Side-chain edits to a minibinder for a Mytilus SGNH hydrolase-type esterase

The site on this target, an SGNH hydrolase-type esterase domain-containing protein from Mytilus, poses a problem of mixed chemistry. Aliphatic and aromatic side chains lie among glutamines and charges of both signs, spread over helices, strands and loops. A binder has to cover the nonpolar surface while accommodating the polar groups around it. All structures and effects on binding described here come from computation, and none has been measured.

Target sequence: MSTFTDLSQTEIVVVGHSFVRRLRGKFGTTPFHRSFALPSRTECVGTFDGRKMSTLHQVEQYARSLRQIYRQQRTSPFAVVLSIGGNDIDSRHFNESDYMRLLKRIIDTFNEAGVERVVVCNILPRKTPIKISSESYSQRRDLINNRLRLLARESIRRKTIYIYEFPSWITNKDLFCRDGIHFTHFGMSKYYFAIKAAILKTRGIGTNKRLGRAARR

Starting binder, 71 residues: MDPFDFFDMSPTTLLALALFLLQQAIEDGGSLDSPAARSAYRYIASQSDNPAARAALRVLARLRRRRRRRR

Computed backbone of the complex, before any changes:
Amino acid sequence: MSTFTDLSQTEIVVVGHSFVRRLRGKFGTTPFHRSFALPSRTECVGTFDGRKMSTLHQVEQYARSLRQIYRQQRTSPFAVVLSIGGNDIDSRHFNESDYMRLLKRIIDTFNEAGVERVVVCNILPRKTPIKISSESYSQRRDLINNRLRLLARESIRRKTIYIYEFPSWITNKDLFCRDGIHFTHFGMSKYYFAIKAAILKTRGIGTNKRLGRAARR
Amino acid sequence: MDPFDFFDMSPTTLLALALFLLQQAIEDGGSLDSPAARSAYRYIASQSDNPAARAALRVLARLRRRRRRRR
Repeated sequence: MSTFTDLSQTEIVVVGHSFVRRLRGKFGTTPFHRSFALPSRTECVGTFDGRKMSTLHQVEQYARSLRQIYRQQRTSPFAVVLSIGGNDIDSRHFNESDYMRLLKRIIDTFNEAGVERVVVCNILPRKTPIKISSESYSQRRDLINNRLRLLARESIRRKTIYIYEFPSWITNKDLFCRDGIHFTHFGMSKYYFAIKAAILKTRGIGTNKRLGRAARR
Repeated sequence: MDPFDFFDMSPTTLLALALFLLQQAIEDGGSLDSPAARSAYRYIASQSDNPAARAALRVLARLRRRRRRRR
């Protein structure tokens, strides 16, 4: 049985691709909505002044900076939510084993930085990827999303790693702009609520009845 | 207004973000004179009682000297 965590005195950082930056831009001026209407101190980190959190490599750099600070101060955010991977699989140089190795290293680096809970969101769809064909992107997305399900099973008793799967509606074309990658205003509203659900996984129990039943297995 | 005032983060988490942004800018050959870079440096310097901030400034100074020599 997972231990319930009261979020009222926790810090949560949402990290990832430009979609995460767009959440901040859409809701970042209203403190209530910026915190996803939750009692935690929540902030979204993506692109800031041309500096990007767009690939796993860049997320690893952030995790290392956080670890460096933790080694000196012994404080850290309670949890990190990762919504990343689309750019890594939309690449001519993609390798599944290397992707998963890097992801696991990132998770371990956050844990070494004192982050108690890391939530990994699965990879978002793209109708018109930039570097590869739509078919290749979909195949790679399915491949990695299946590897995340396996990671969830292998980690079922480890209380530091959680996997969030976006609901099936995430593939609806009405959520995406004509570029086939970025969310419309409506799509961003739906994405906001999905990320809120991912944040709630950091509580450990009582946030999703199906997850709670799965955790009992 | 200081761009770092808009983040709702603990001082330690914000310090890690500032360090990340400046290291990335140095490694990519980007501008260190942008408002965000200046704000990040200013934030780190404002934390001078924090050993992690002092260590971060030493790392950044070393990286800037290495970048300058490569020019």

In the starting model, the binder's first helix lies against the target helix bearing Tyr62, Ser65 and Ile69. Its N-terminal loop meets target Glu11, Arg41, Glu43 and Phe48, its second helix reaches target Asp49, and its third meets target Gln72 and Gln73. Each design is made from, and compared with, the incumbent, meaning the best design so far. Edits always refer to the binder.

1. E27K reverses a charge in the first helix, where Glu27 has no stable contact with the target. The edit is predicted to impair binding and is dropped. The lysine only grazes target Gln61, while binder Gln24 loses its hydrogen bond to the backbone of target Lys52 and binder Asn50 no longer rests against target Gln73. The cost may therefore be indirect.

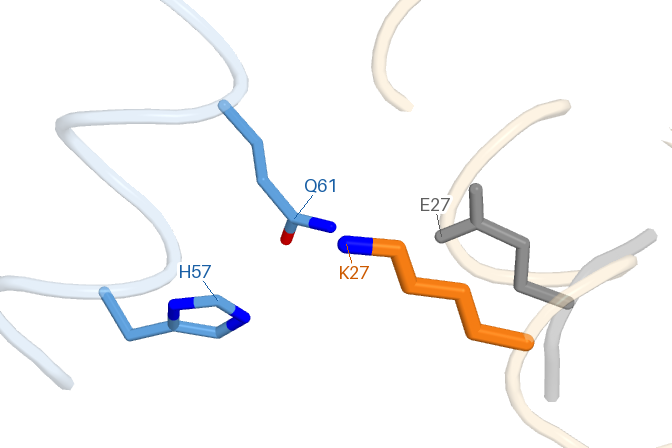
E27K beside target His57 and Gln61, with the old side chain in gray, the new one in orange and target residues in blue. Throughout, dashed lines are the polar contacts of just the one model drawn; the text counts only contacts that most of the models share.

2. S10N alters the loop just before the first helix, where Ser10 hydrogen-bonds to target Glu11 through both side chain and backbone. This design is predicted to impair binding, so serine stays. Asparagine still bonds to Glu11, but the backbone bond moves to target Glu43, and binder Thr12 loses its packing against target Ile69 and Thr75. The longer side chain probably shifts the start of the helix, at a cost that new packing farther along does not repay.

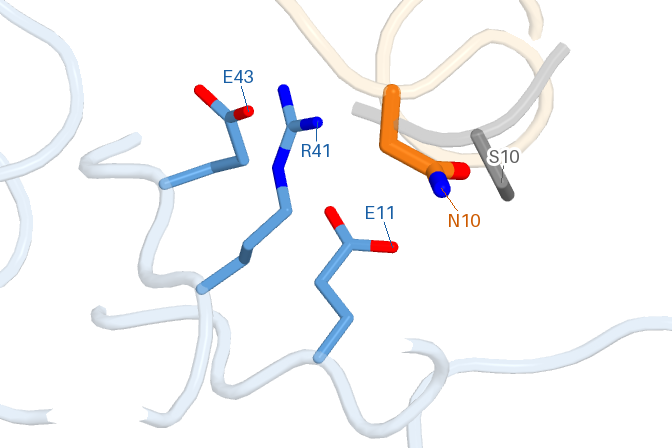
S10N with target Glu11, Arg41 and Glu43.

3. F6Y adds a hydroxyl to Phe6, an N-terminal loop residue that brushes target Arg24 and Glu43. Predicted binding is essentially unchanged, and the incumbent stands. Tyrosine makes similarly faint contact with target Arg24 and Arg34, which suggests that the ring is too loosely engaged for the hydroxyl to matter.

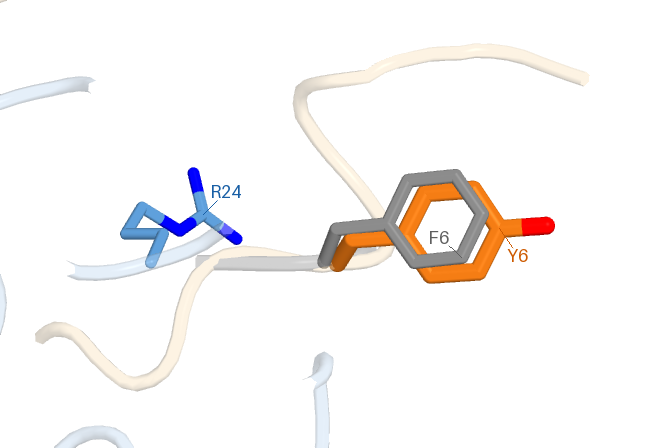
F6Y near target Arg24.

4. A52R puts a long, charged side chain in the third helix, where Ala52 sits against target Ile69, Gln72 and Gln73. The edit is predicted to impair binding severely and is discarded. The model yields no reliable bound arrangement, so new contacts cannot be assigned. A plausible inference is that the helices approach too closely here to admit arginine.

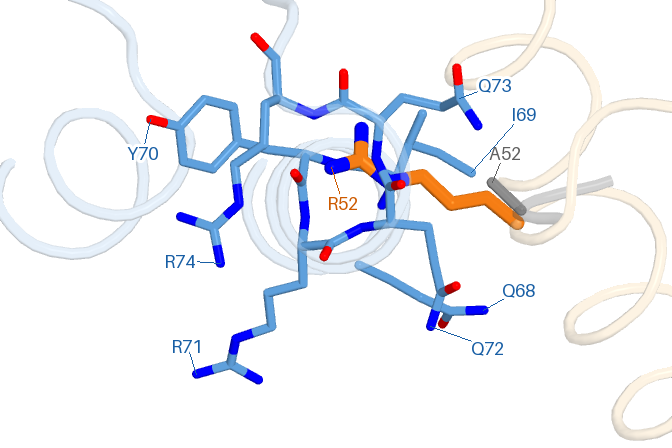
A52R laid onto the earlier design's pose, with the target segment from Gln68 to Arg74.

5. L19I moves a side-chain branch closer to the backbone of the first helix, where Leu19 contacts target Ser65 and Gln68. The change is predicted to impair binding, and leucine is retained. Isoleucine keeps Ser65 but exchanges Gln68 for target Ile69, which binder Thr12 ceases to touch. The two isomers are similarly hydrophobic, so shape is the likely cause.

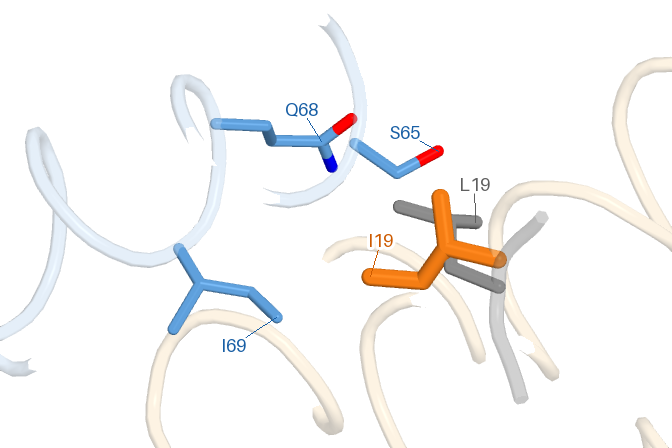
L19I with target Ser65, Gln68 and Ile69.

6. A36E introduces an acid into the second helix, where Ala36 rests against target Asp49. It is predicted to improve binding, and the design becomes the incumbent. Glutamate packs against target Phe48, although its charge lies close to the like charge of Asp49. Its methylene groups may cover enough of the aromatic ring to outweigh that repulsion.

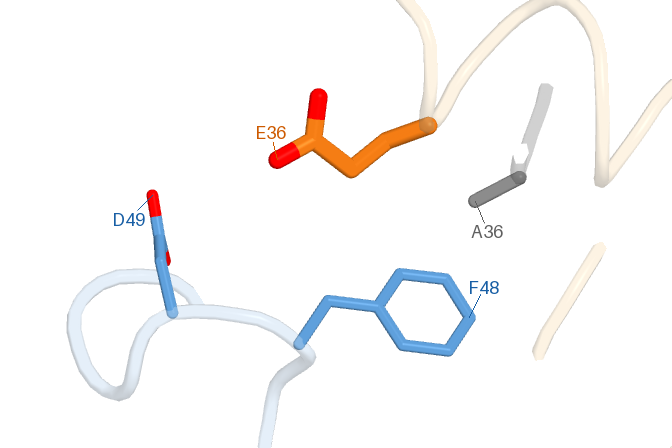
A36E with target Phe48 and Asp49.

7. F20H changes the ring of Phe20, which extends from the first helix to target Lys52, Met53, Gln58, Gln61 and Tyr62 and makes a backbone hydrogen bond to target Ser65. Histidine is predicted to impair binding and is not kept. It stays against Gln61 and Tyr62 and bonds to the backbone of Lys52, but gives up Met53 and Gln58, while binder Gln24 loses its own bond to that backbone. The smaller, more polar ring appears to fill this space less well.

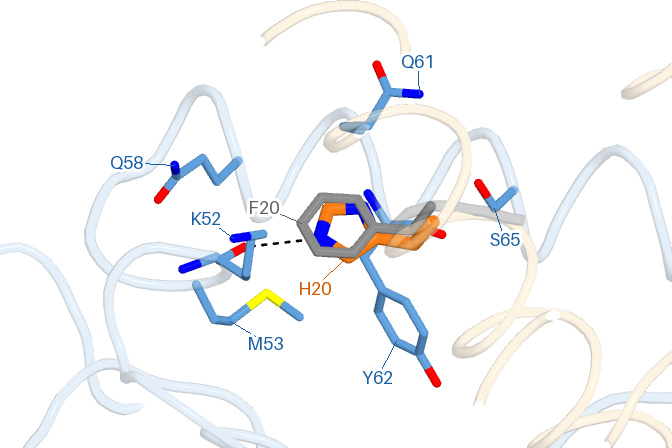
F20H among target Lys52, Met53, Gln58, Gln61, Tyr62 and Ser65.

8. A55F enlarges Ala55, a third-helix residue in contact with target Gln72. This edit is predicted to improve binding and joins A36E in the incumbent. The ring lies against both Gln68 and Gln72 of the target, and binder Leu19 takes up the contact with target Ile69 that binder Ala52 relinquishes. Glutamine offers methylene groups and a flat amide for a ring to rest on, which probably contributes to the gain.

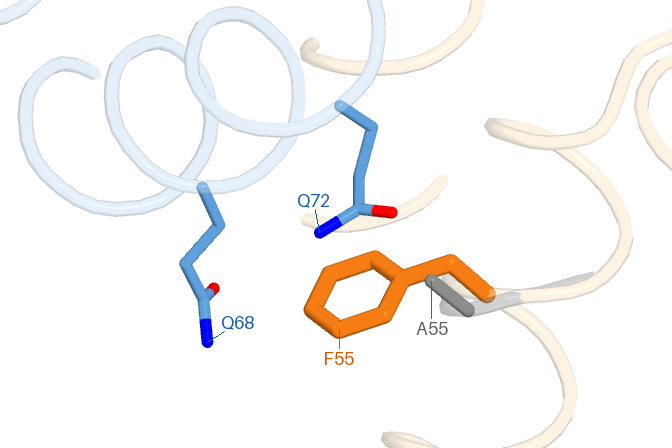
A55F with target Gln68 and Gln72.

9. M9F replaces a flexible side chain with a rigid ring in the N-terminal loop, where Met9 lies against target Glu11 and Glu43. The substitution is predicted to impair binding, and methionine remains. Phenylalanine keeps Glu43 but turns toward target Arg24, and the loop rearranges. Binder Asp8 gains a salt bridge to target Arg34, but binder Ser10 switches its backbone bond from Glu11 to Glu43, and binder Thr12 loses target Ile69 and Gln73. As with S10N, disturbing the entry to the first helix seems costly.

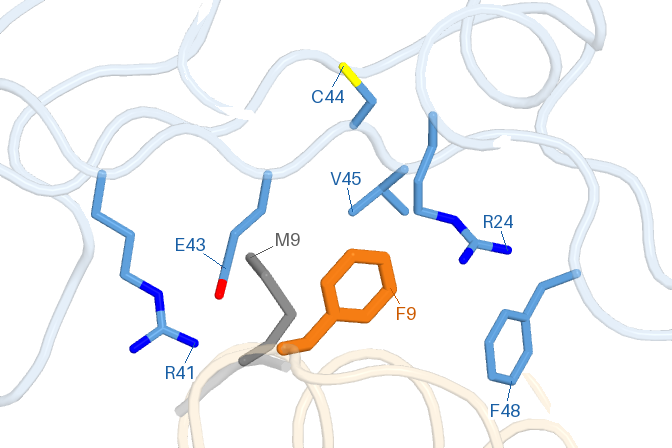
M9F with the old binder laid onto the new pose, showing target Arg24, Arg41, Glu43, Cys44, Val45 and Phe48.

10. F20Y adds a hydroxyl to Phe20 of the first helix, which now contacts target Lys52, Met53, Gln61 and Tyr62. The prediction is for about the same binding, so phenylalanine stays. Tyrosine preserves that packing, reaches target Gln58 and bonds to the backbone of Lys52, while binder Gln24 loses its bonds to Lys52 and Gln61. Since histidine also bonds to that backbone, the full six-membered ring probably matters more than the hydrogen bond.

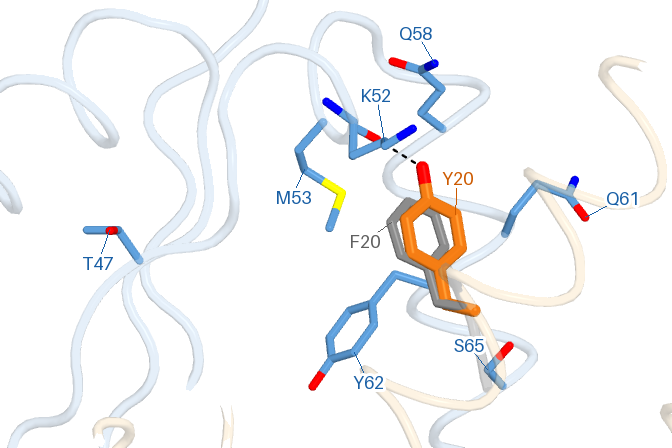
F20Y among target Thr47, Lys52, Met53, Gln58, Gln61, Tyr62 and Ser65.

11. A52S adds a hydroxyl to Ala52 in the third helix, which in this incumbent touches target Gln73. The edit is predicted to impair binding sharply and is rejected. Serine still touches Gln73, and binder Gln24 loses its hold on target Lys52, but these contacts do not explain so large an effect. Together with A52R, the result suggests a position intolerant of added size or polarity.

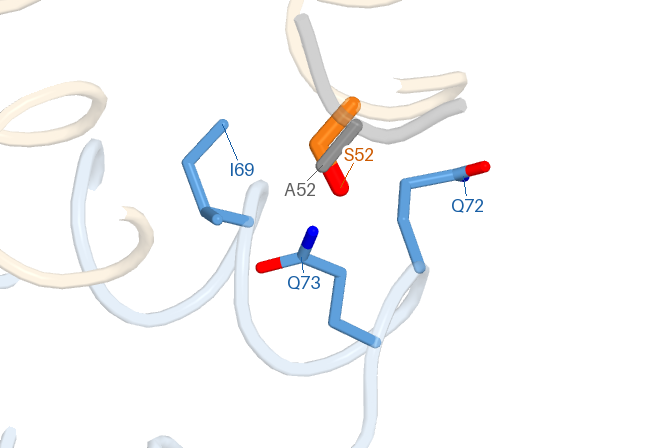
A52S with target Ile69, Gln72 and Gln73.

12. T13W places a large aromatic group early in the first helix, where Thr13 hydrogen-bonds to target Glu11. It is predicted to impair binding, leaving the incumbent in place. Tryptophan spreads over target Val13, Glu43, Val45 and Pro77, but the Glu11 bond disappears, as does the bond from binder Gln24 to target Gln61. Broader packing apparently does not replace a hydroxyl paired with a carboxylate.

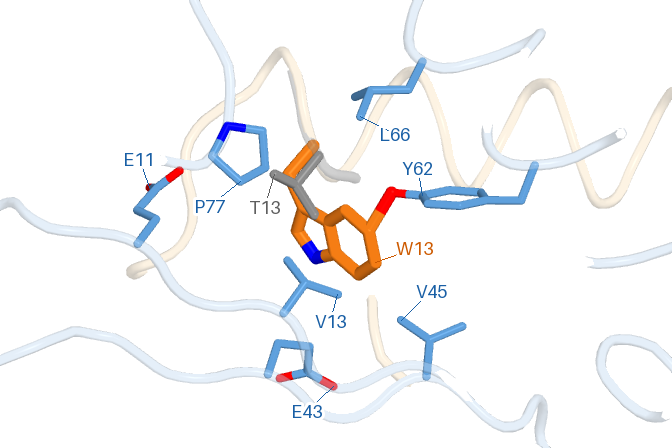
T13W with target Glu11, Val13, Glu43, Val45 and Pro77.

13. T12W makes the same substitution at the neighboring helical position. Thr12 nestles against target Ile69 and Thr75 and hydrogen-bonds to target Gln73 and Thr75. This design is predicted to impair binding greatly and is set aside. No trustworthy placement on the target emerges. The indole is probably too bulky for this spot and cannot reproduce the bonds of the threonine hydroxyl.

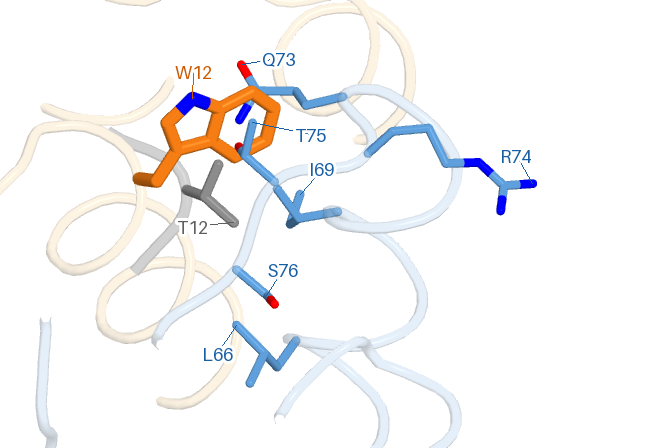
T12W laid onto the earlier design's pose, with target Leu66, Ile69, Gln73, Arg74, Thr75 and Ser76.

14. F6T+D8G+D49G changes three loop residues. Binder Phe6 now lies against target Arg24 and bonds to it through the backbone, binder Asp8 skims target Arg41 and Glu43, and binder Asp49 has no persistent target contact. The combination is predicted to improve binding, and all three edits enter the incumbent. Thr6 only brushes the target, Gly8 makes a backbone hydrogen bond to Arg41, and Gly49 remains out of contact. Binder Met1 and Asp2 now engage Arg24, and Asp2 also packs against target Phe48. Smaller side chains may let the N-terminal loop settle more favorably, but no individual edit can be credited.

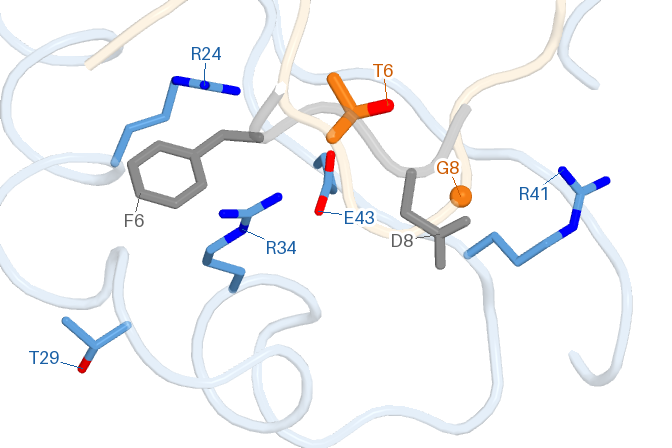
F6T and D8G with target Arg24, Thr29, Arg34, Arg41 and Glu43.

15. P3W replaces Pro3 of the N-terminal loop, which sits on target Gly46, Thr47 and Phe48. Tryptophan is predicted to impair binding and is not carried forward. It retains those contacts and adds target Arg21, yet binder Asp2 leaves Phe48, and binder Phe7 and Thr13 lose their backbone bonds to target Glu43 and Tyr62, respectively. Proline's constrained backbone may help hold the loop in a shape that supports those interactions.

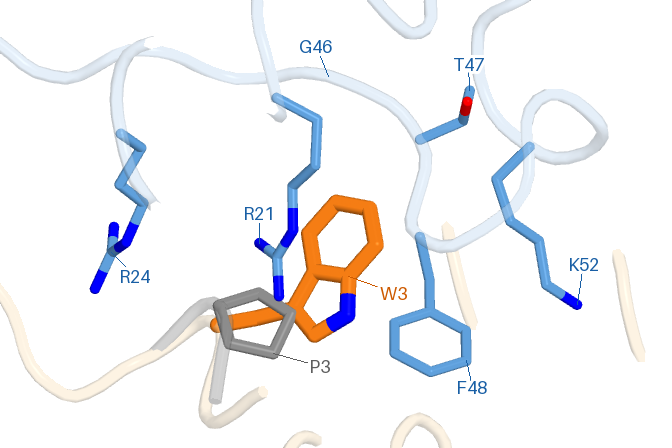
P3W with target Arg21, Arg24, Gly46, Thr47, Phe48 and Lys52.

16. D2V removes the charge from Asp2, a loop residue that contacts target Phe48 and bonds through its backbone to target Arg24. The edit is predicted to impair binding heavily, so aspartate is kept. Valine preserves the backbone bond but packs against Arg24 instead of Phe48. Binder Met1 loses Arg24, and binder Pro3 loses target Gly46 and Thr47. Aspartate may position the N-terminus and complement the nearby positive charge, although no salt bridge is modelled for it.

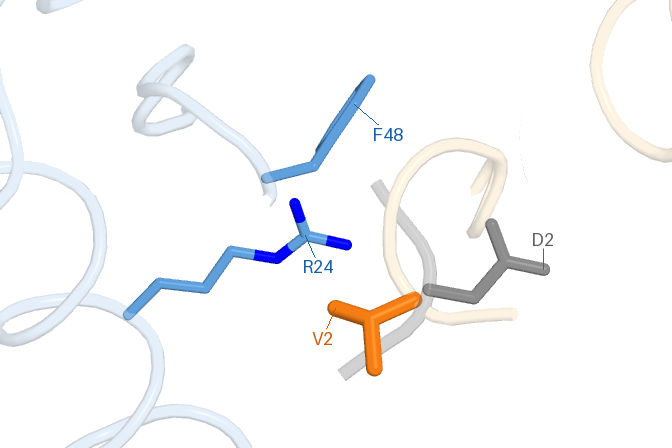
D2V with target Arg24 and Phe48.

17. D5E lengthens Asp5, an N-terminal loop residue whose backbone hydrogen-bonds to target Arg24 and Arg34. Predicted binding is about the same, and the edit is not adopted. Glutamate keeps those bonds, and added packing by the binder's second helix on target Phe48 and Lys52 brings no clear benefit. With the charge conserved and the backbone making the contacts, side-chain length seems to matter little.

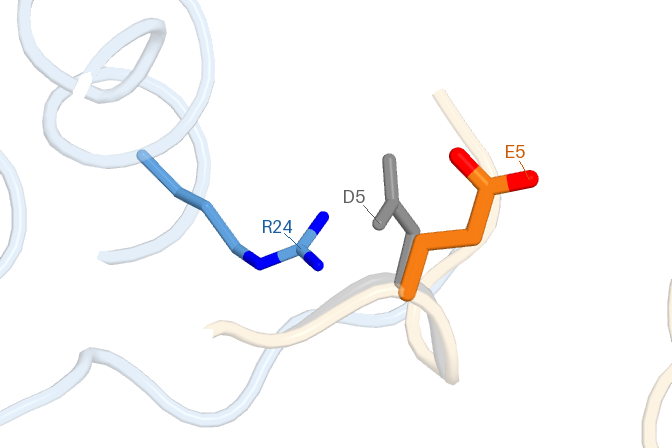
D5E near target Arg24.

The best design overall is design 14, which carries F6T+D8G+A36E+D49G+A55F. It is predicted to bind far better than the starting binder, and its interface is modelled with confidence.

Final binder sequence: MDPFDTFGMSPTTLLALALFLLQQAIEDGGSLDSPEARSAYRYIASQSGNPAARFALRVLARLRRRRRRRR

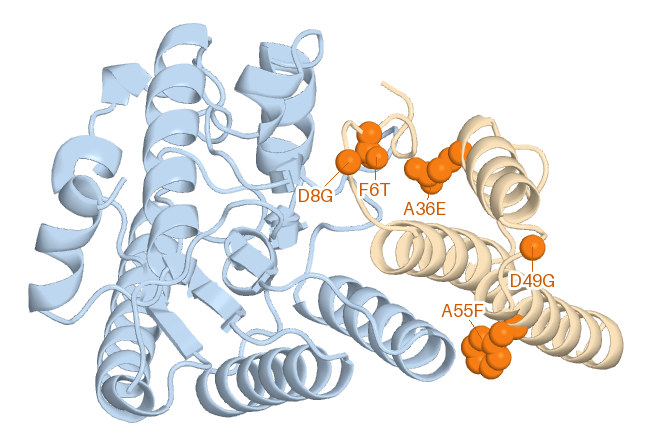
The final complex, with the target in pale blue, the binder in pale orange and the side chains that differ from the start as orange spheres.

The predictions favor a binder whose first helix begins with small hydroxyl-bearing residues and continues with hydrophobic ones. Binder Ser10 and Thr13 bond to target Glu11, and binder Thr12 to target Gln73 and Thr75. Farther along, leucine suits position 19, against target Ser65, and phenylalanine or tyrosine suits position 20, against target Met53 and Tyr62. In the flanking helices, the models favor alanine at binder position 52, a ring at 55 across target Gln68 and Gln72, and glutamate at 36, which in the final model packs against target Phe48, bonds to its backbone and forms a salt bridge with target Lys52.

In the binder's N-terminal loop, the predictions favor Asp2 and Pro3 against target Phe48, a flexible Met9, and a backbone free to bond with target Arg24, Arg34, Arg41 and Glu43. Thr6, Gly8 and the more distant Gly49 of the binder are supported only as a set. The changes to avoid, on these predictions, are above all bulk at binder position 12, added size or polarity at 52 and a hydrophobic replacement for Asp2. Large rings at 3, 9 and 13 are also disfavored, even where they touch more of the target.